# Side-chain replacements in an antibody against an ATP-grasp protein

The target is an MvdC/MvdD family ATP-grasp protein from an unclassified Streptomyces, and the sequence shown may be just one domain of it.

Target sequence: MDDDLVLVVTQLDDVTADLVIEELNGRGTPVVRLDPGDFPHAITMDVHADSGGLSGAIATATRLVDVTTVQSVYWRRPRPYTAPGLTGDDARWAIDQSRYGLGGVLAALPRAGYVQPSMEGP

The site includes the target's acidic N-terminus, from Met1 to Asp4, and a stretch running from Thr62 to Thr69. The binder is an antibody Fv with a heavy chain (HC) and a light chain (LC).

Starting design: VH: EVKLVESGGGLVKPGGSLKLSCAASGFTVSNYYMSWVRQTADKRLEWVASILVSGYAVYSGSVKGRFTISRDIARNILYLQMSSLRSEDTAMYYCARGTRSGPSFQYWGQGTLVTVSA VL: DVVVTQTPLSLPVSLGDQASISCRSSQSLLDSDGNNYLEWYLQKPGQSPKLLIYKASNRYSGVPDRFSGSGSGTDFTLKISRVEAEDLGVYYCFQTHSYPLTFGGGTKLEIK

Co-folded model of the target and the binder:
Amino acid sequence: MDDDLVLVVTQLDDVTADLVIEELNGRGTPVVRLDPGDFPHAITMDVHADSGGLSGAIATATRLVDVTTVQSVYWRRPRPYTAPGLTGDDARWAIDQSRYGLGGVLAALPRAGYVQPSMEGP
Amino acid sequence: EVKLVESGGGLVKPGGSLKLSCAASGFTVSNYYMSWVRQTADKRLEWVASILVSGYAVYSGSVKGRFTISRDIARNILYLQMSSLRSEDTAMYYCARGTRSGPSFQYWGQGTLVTVSA
Amino acid sequence: DVVVTQTPLSLPVSLGDQASISCRSSQSLLDSDGNNYLEWYLQKPGQSPKLLIYKASNRYSGVPDRFSGSGSGTDFTLKISRVEAEDLGVYYCFQTHSYPLTFGGGTKLEIK
């Protein structure tokens, strides 16, 4: 219960991620699941970068993720970024900003070297 | 041994200010999710504020804009700066240590009493 | 805000009895990670609260096995199989699923 957390980046309908999350739960490893496709309307962030790395938090509707406590990020099948209610150049701009912002933060976090439940076992 | 000792409580008039301290030993405050939780005379518990490992702070709606949670990492102290105090802020204030990533409060101090009365 | 409601408010027991305390949440506490973010605390007379159960059913280190937590979604129960004198006090449920974090109103476990 004092371990750093694993961030699982995927859409809700992902059975492989469900199995990985179940394995992490069985080990007592803290997990947060999020879908970048919910950014920026249902995910917010207040994250800062300096020479020592990232600090700050990502918030979903229900979870608050301290980026400094993320030990690894497990990437699966996130939904694409969208811009509901915008069209044309405004929509393209908003999607690009989401990709550079949240996508950049997630890409800067440690990548998972941990076991998938069906193939790599720890 | 993990230990948390709150201090700084007292009697204050409405609209006043008070700064609470929580001296921690046996661990480093910046390595854990740290919180203030208060208990009113009717024994009701209320989460007040938390500060994450990164320093990100989060507040209950009842105190947001009036209270500030902070820490002094070098001295290993958690603070709660209270301002614009109201009678409903009267409570025993506890310092609590969560996990690294969340609020499961494994350790609590003994509390410090704050009374806001005319 | 998520409201968690405890019943009963007062639970008189004889030592050795089984006790059962209910906590109902206004919103589901079941997260997409498969966990229920609901905790139980005991505050004995004159003491600070102590963590008993986290994630609805996991006993914290050092908590006797006569304490068990169960439930999912909106309905949760804490059971004490054989009440001892050291178990007397006020029990609180606490949801950590959504900010602001919120406690139940408490259930006082006391001798008949």

Numbering is sequential along each chain, and residues without an HC or LC label belong to the target. All structures and binding outcomes here are computed, not measured. Each candidate is built from and compared with the baseline, the best design so far.

## LC Tyr54 to His

LC Tyr54, a framework residue, packs against Met1. Predicted binding after this replacement remains comparable. Histidine keeps the contact, suggesting that a smaller ring suffices, although HC Gln106 loses its hydrogen bond to Asp2. The starting design remains the baseline.

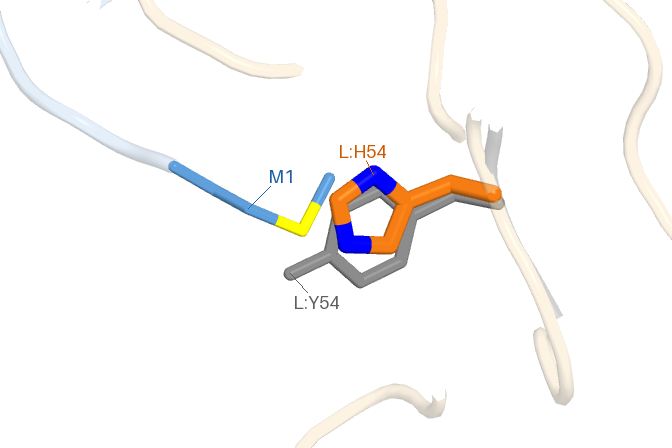
LC Tyr54 to His beside Met1, with the old side chain gray, the new one orange and the target blue. These views use one predicted model apiece and draw its polar contacts as dashes; some don't hold up in repeat predictions, and the text doesn't count them.

## HC Val29 to Phe

HC Val29, in CDR-H1, has no lasting target contact. The computed affinity shows no departure from the baseline. Phenylalanine makes no steady contact either, so its bulk apparently adds nothing. Valine stays.

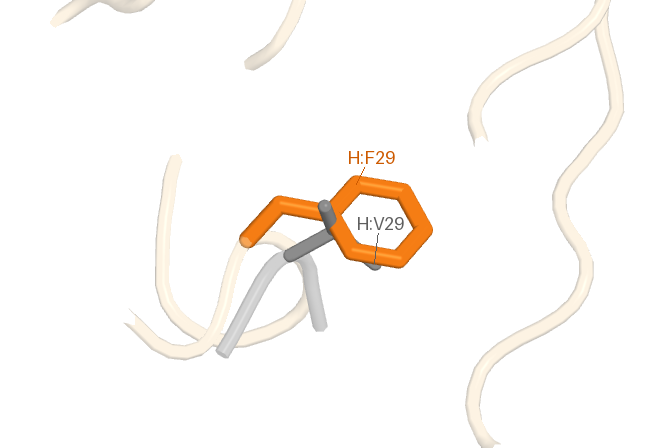
HC Val29 to Phe, with no target residue near enough to draw.

## HC Ala57 to Thr, LC Tyr60 to Phe and LC Tyr99 to Gln

HC Ala57 has no steady contact, LC Tyr60 rests on Met1, and LC Tyr99 rests on Leu64. With these replacements, predicted affinity stays where it was.

HC Thr57 and LC Phe60 lack steady contacts, and LC Gln99 only grazes Leu64. HC Ser54 gains a hydrogen bond to the Gly56 backbone. The lost packing may be minor or compensated. The baseline is unchanged.

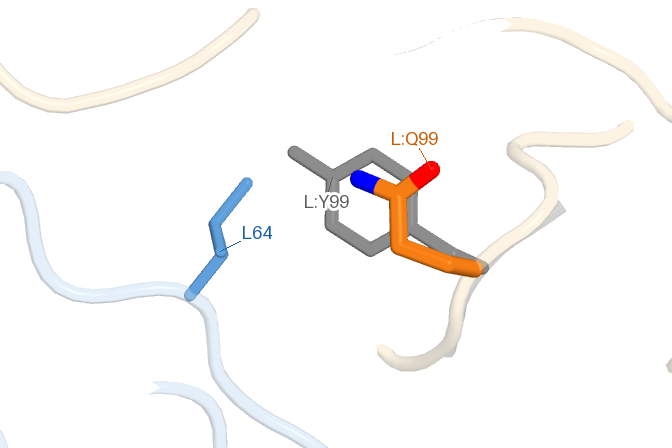
LC Tyr99 to Gln beside Leu64.

## HC Leu52 to Asn

HC Leu52, in CDR-H2, packs against Leu64 and Asp66. Predicted binding deteriorates after this replacement.

Asparagine keeps only the Leu64 contact, and the HC Val53 backbone and HC Ser54 each lose a hydrogen bond to Asp66. New bonds at Arg63 and Leu64 do not make up for this. Leucine's nonpolar shape probably seats the loop against Asp66, and it is retained.

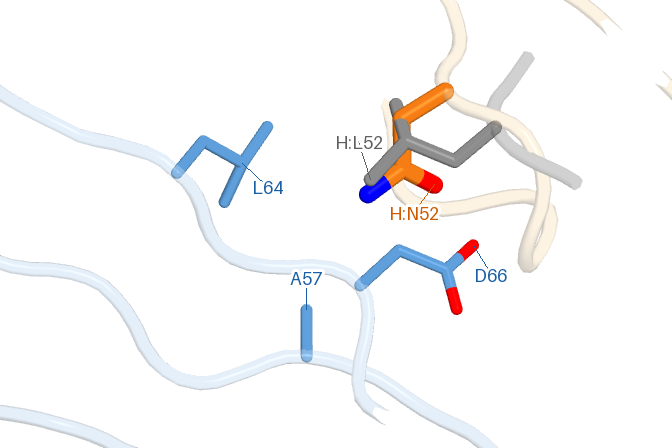
HC Leu52 to Asn near Ala57, Leu64 and Asp66.

## HC Val53 to Asn

HC Val53 touches Thr69 and hydrogen-bonds to Asp66 through its backbone. Modelled affinity is level with the baseline. Asparagine preserves both interactions, plausibly because a backbone bond needs no particular side chain. It is not carried forward.

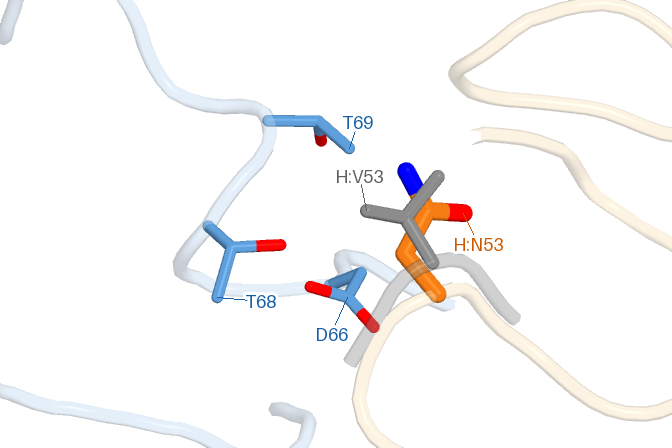
HC Val53 to Asn near Asp66, Thr68 and Thr69.

## HC Val58 to Tyr, HC Thr99 to Phe and LC Tyr37 to Glu

HC Val58 contacts Leu64, and HC Thr99 contacts Met1. LC Tyr37, in CDR-L1, lies against Arg63 and hydrogen-bonds to it. With these replacements, predicted affinity falls sharply.

The candidate has no reliable docked structure and is dropped. The added rings might crowd the interface, or glutamate might be a poor substitute for tyrosine despite its complementary charge, but the effects cannot be separated.

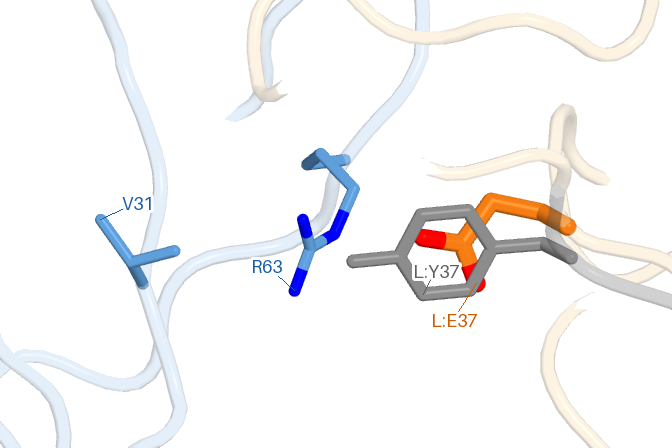
LC Tyr37 to Glu near Val31 and Arg63.

## HC Leu52 to Ile, HC Ser101 to Lys and LC Tyr37 to Ile

HC Leu52 sits on Leu64 and Asp66, and LC Tyr37 on Arg63. HC Ser101, in CDR-H3, brushes Asp3, Leu5, Pro30 and Thr69. Predicted binding deteriorates greatly. The complex cannot be modelled with confidence, so contacts cannot identify the cause. The baseline stands.

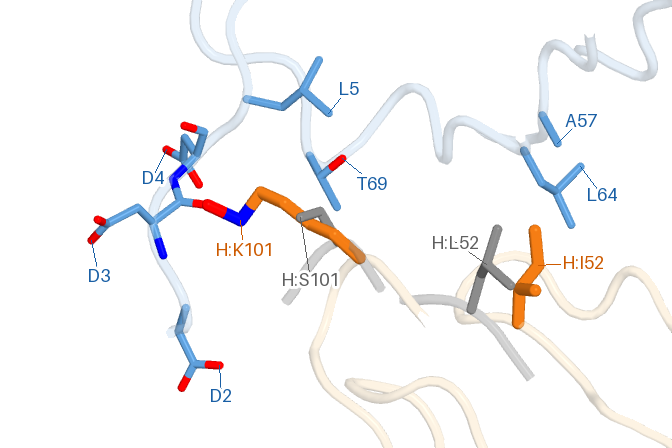
HC Ser101 to Lys and HC Leu52 to Ile, with Asp2 through Leu5, Ala57, Leu64 and Thr69.

## HC Tyr56 to Gly, HC Val58 to Thr and LC Ser98 to Asp

HC Tyr56 covers Asp46, Ala57 and Leu64, HC Val58 adjoins Leu64, and LC Ser98 skims Thr62. Computed affinity declines from the baseline.

HC Gly56 has no steady contact, HC Thr58 hardly reaches Leu64, and LC Asp98 only grazes Ala61 and Thr62. Arg63 trades its salt bridges with LC Asp31 and LC Asp33 for bonds to the CDR-L3 backbone. Exposing the hydrophobic Leu64 is one plausible cost, though no replacement is isolated. None is kept.

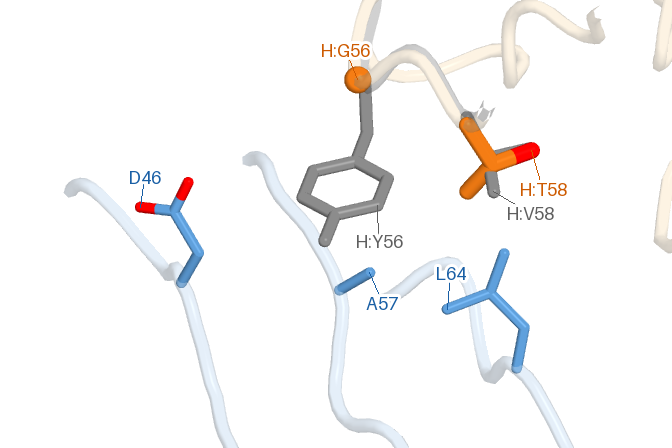
HC Tyr56 to Gly and HC Val58 to Thr near Asp46, Ala57 and Leu64.

## HC Thr99 to Ala

HC Thr99 packs against Met1. With alanine here, predicted affinity stays where it was. The shorter side chain leaves Met1 and just brushes Asp2, suggesting that the original contact contributes little. Threonine stays.

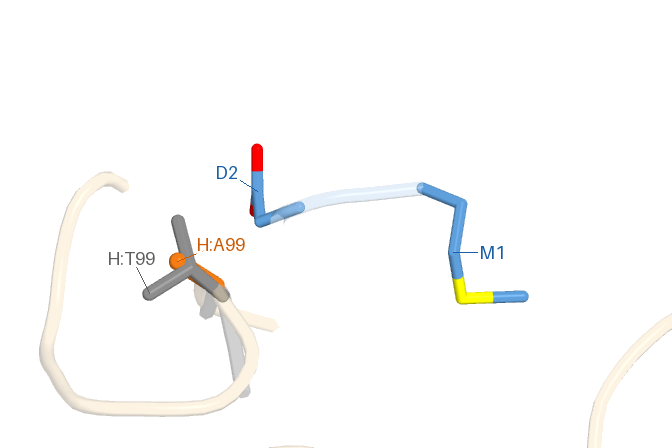
HC Thr99 to Ala near Met1 and Asp2.

## LC Tyr54 to Phe

The LC Tyr54 ring lies against Met1. Predicted binding remains comparable after this replacement. Phenylalanine keeps that packing, while HC Ser54 and HC Tyr56 add contacts with Gly56. As with histidine, the tyrosine hydroxyl seems dispensable. The baseline is unchanged.

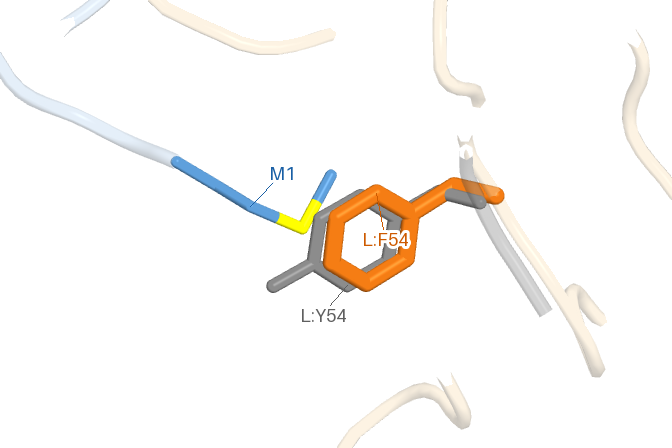
LC Tyr54 to Phe beside Met1.

## HC Ser101 to Thr

HC Ser101 makes only glancing contact with Asp3, Leu5, Pro30 and Thr69. Computed affinity improves over the baseline.

Threonine packs against Asp4 and Leu5, although the HC Gln106 bond to Asp2 disappears. Its extra methyl group probably fills a small gap while the hydroxyl keeps the position suited to acidic neighbors. This candidate becomes the baseline.

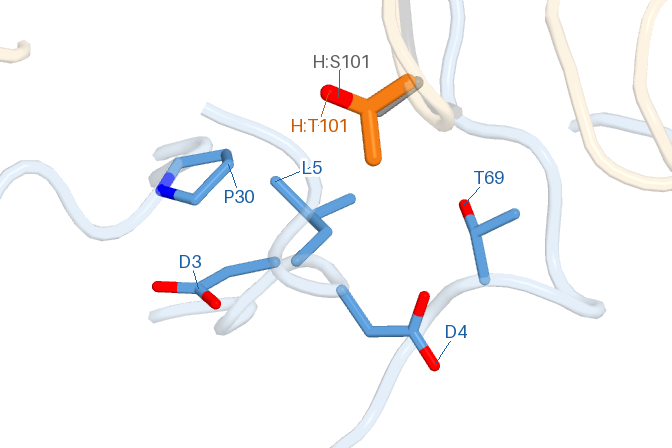
HC Ser101 to Thr among Asp3, Asp4, Leu5, Pro30 and Thr69.

## HC Tyr56 to Lys, LC Tyr37 to Asn and LC Ser98 to Asp

HC Tyr56 spans Asp46, Ala57 and Leu64, LC Tyr37 engages Arg63, and LC Ser98 lightly touches Thr62. With these replacements, predicted affinity falls steeply. No dependable binding arrangement emerges. Losing aromatic packing on both chains could be responsible, but the added charges could also matter. The candidate is set aside.

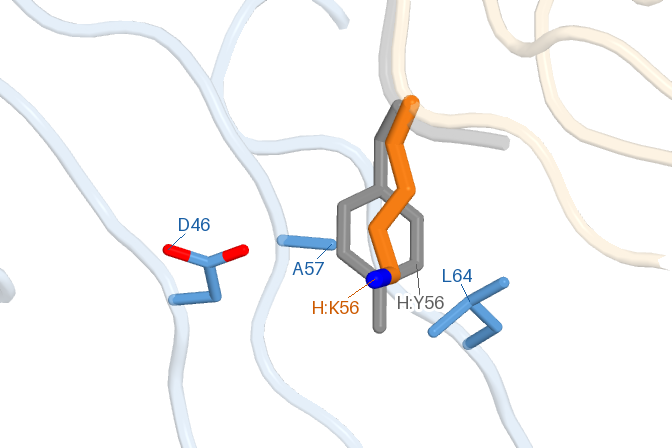
HC Tyr56 to Lys near Asp46, Ala57 and Leu64.

## LC Asp31 to Glu

LC Asp31, in CDR-L1, hydrogen-bonds to Thr62, and packs and forms a salt bridge with Arg63. Predicted binding improves after this replacement.

Glutamate keeps the hydrogen bond and packing, but its salt bridge is absent in this model. Arg63 also loses its bridge to LC Asp33 and its hydrogen bond to LC Tyr37, while gaining bonds to the backbones of LC Thr96 and LC His97. The longer side chain may let Arg63 settle against CDR-L3, though this exchange alone does not explain the gain. LC Glu31 joins HC Thr101 in the baseline.

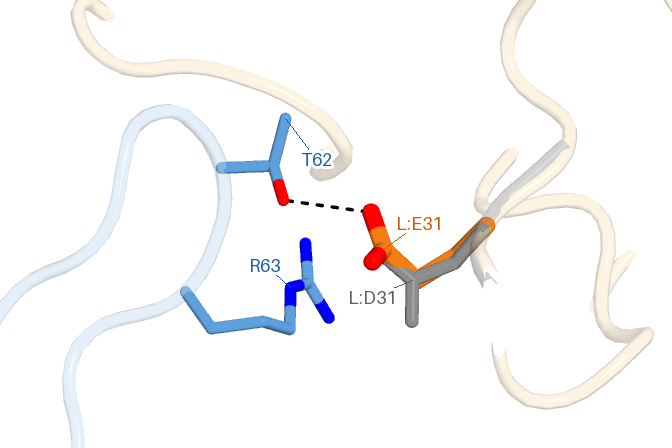
LC Asp31 to Glu beside Thr62 and Arg63.

## HC Leu52 to His, HC Ser54 to Leu and HC Tyr56 to Leu

HC Leu52 packs on Leu64 and Asp66, and HC Tyr56 on Asp46, Ala57 and Leu64. HC Ser54 lies against Ser55 and Gly56, hydrogen-bonding to Asp66 and the Gly56 backbone. Modelled affinity declines far below the baseline.

The binder cannot be placed confidently. Changing so much of CDR-H2 probably disrupts its fit, and leucine cannot supply serine's side-chain hydrogen bond. Nothing is carried forward.

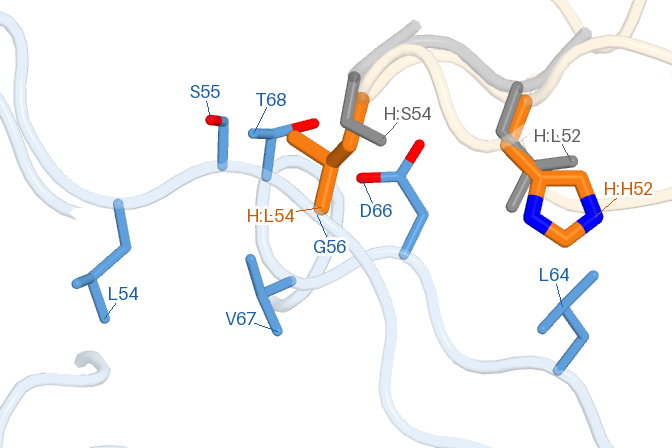
HC Ser54 to Leu and HC Leu52 to His, overlaid on the earlier design's pose, near Ser55, Gly56, Leu64 and Asp66.

## LC Ser32 to Ile, LC Gly34 to Phe and LC His97 to Tyr

LC Ser32 grazes Arg33, and LC Gly34 has no steady contact. LC His97 packs on Thr62 and bonds to Arg63 through its backbone. With these replacements, predicted affinity rises.

LC Ile32 now packs against Leu12 and Arg33, and LC Phe34 lies on the helix bearing Asp18, Ile21 and Glu22. LC Tyr97 keeps histidine's contacts. Burying more nonpolar surface, including the carbon stems of charged residues, is a likely explanation, but the credit belongs to the set. All three enter the baseline.

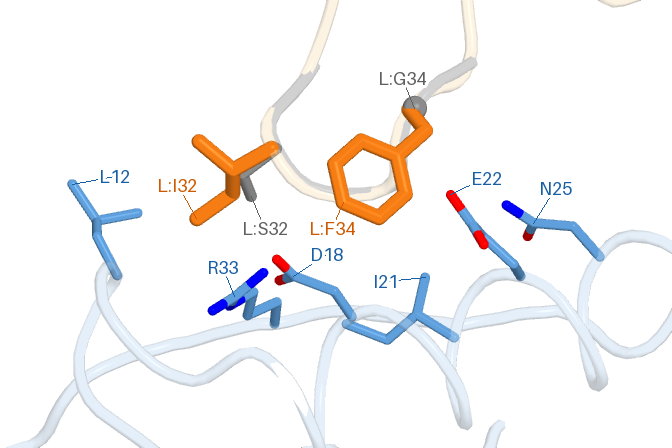
LC Gly34 to Phe and LC Ser32 to Ile with Leu12, Asp18, Ile21, Glu22, Asn25 and Arg33.

## LC Tyr37 to Met

LC Tyr37 now packs against Arg63 without a hydrogen bond. Predicted binding deteriorates after this replacement.

Methionine scarcely reaches Arg63, which regains its salt bridge to LC Asp33 but loses its bonds to the CDR-L3 backbone. A flat ring probably supports the arginine better than a flexible chain does, consistent with the earlier candidates that lack this tyrosine. Tyrosine stays.

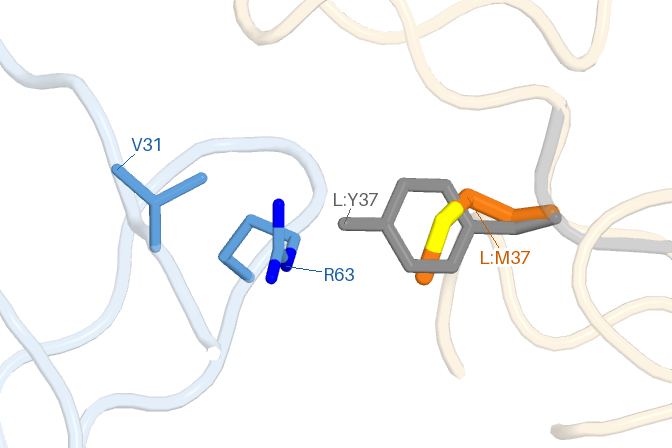
LC Tyr37 to Met near Val31 and Arg63.

## HC Leu52 to Tyr, HC Ser54 to Leu and LC Ile32 to His

HC Leu52 contacts Leu64 and Asp66, HC Ser54 touches Ser55 and Gly56 and hydrogen-bonds to Asp66, and LC Ile32 contacts Leu12 and Arg33. Computed affinity shows a large decline from the baseline.

HC Tyr52 keeps only Leu64, and LC His32 only Leu12. HC Leu54 packs on Gly56, Ala57 and Asp66, retaining its backbone bond to Asp66 but not the side-chain one. HC Val53 loses its Asp66 bond, and HC Tyr56 leaves Asp46 and Ala57. The bulkier residues may displace CDR-H2, though their individual effects are unknown. The candidate is dropped.

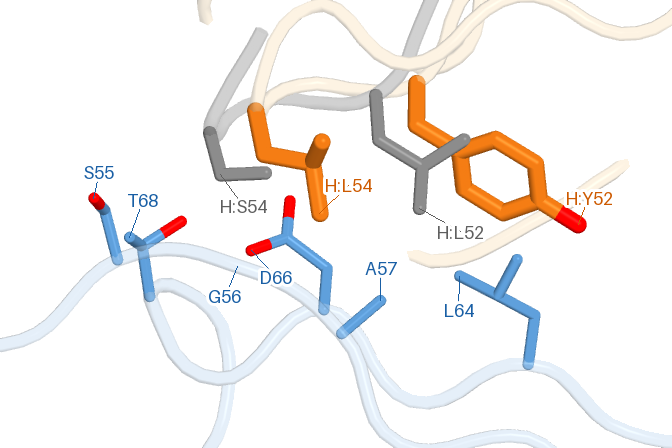
HC Ser54 to Leu and HC Leu52 to Tyr near Ser55, Gly56, Ala57, Leu64, Asp66 and Thr68.

## The resulting design

The best design carries HC Thr101 and LC Glu31, Ile32, Phe34 and Tyr97. It is predicted to bind far better than the starting design, with a confidently modelled interface. In this model, LC Glu31 does form a salt bridge with Arg63, and HC Arg97 forms one with Asp2.

Final design: VH: EVKLVESGGGLVKPGGSLKLSCAASGFTVSNYYMSWVRQTADKRLEWVASILVSGYAVYSGSVKGRFTISRDIARNILYLQMSSLRSEDTAMYYCARGTRTGPSFQYWGQGTLVTVSA VL: DVVVTQTPLSLPVSLGDQASISCRSSQSLLEIDFNNYLEWYLQKPGQSPKLLIYKASNRYSGVPDRFSGSGSGTDFTLKISRVEAEDLGVYYCFQTYSYPLTFGGGTKLEIK

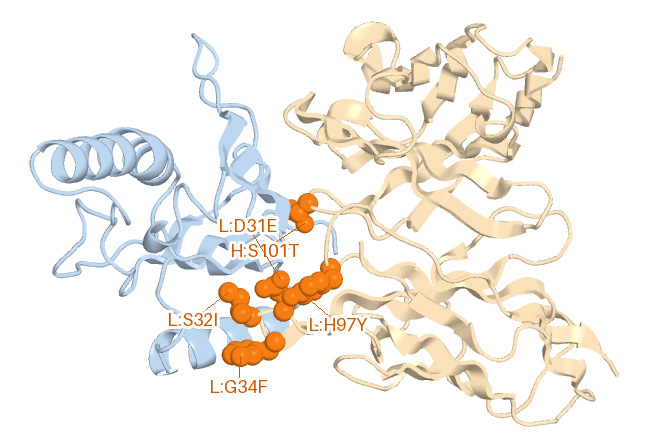
The whole final complex, with the target pale blue, the binder pale orange and side chains that differ from the start as orange spheres.

## What this target wants from a binder

Around Leu64 and Asp66, the predictions favor an intact CDR-H2: leucine at HC 52, a small hydrogen-bonding serine at HC 54, and tyrosine and valine for packing at HC 56 and 58. The evidence for the last three comes only from combined replacements.

At Thr62 and Arg63, they favor glutamate at LC 31 and the tyrosine ring at LC 37, with the CDR-L3 backbone bonding to the arginine. Hydrophobic side chains at LC 32 and 34, tested together with LC Tyr97, extend the interface onto Leu12 and the Ile21 helix. Near the N-terminus, threonine is favored at HC 101, beside the HC Arg100 salt bridge to Asp4.

The contacts with Met1 look tolerant of modest changes and offer no predicted gain. The changes to avoid are those that remove the LC Tyr37 ring, uncover Leu64 or loosen the hydrogen bonds between CDR-H2 and Asp66.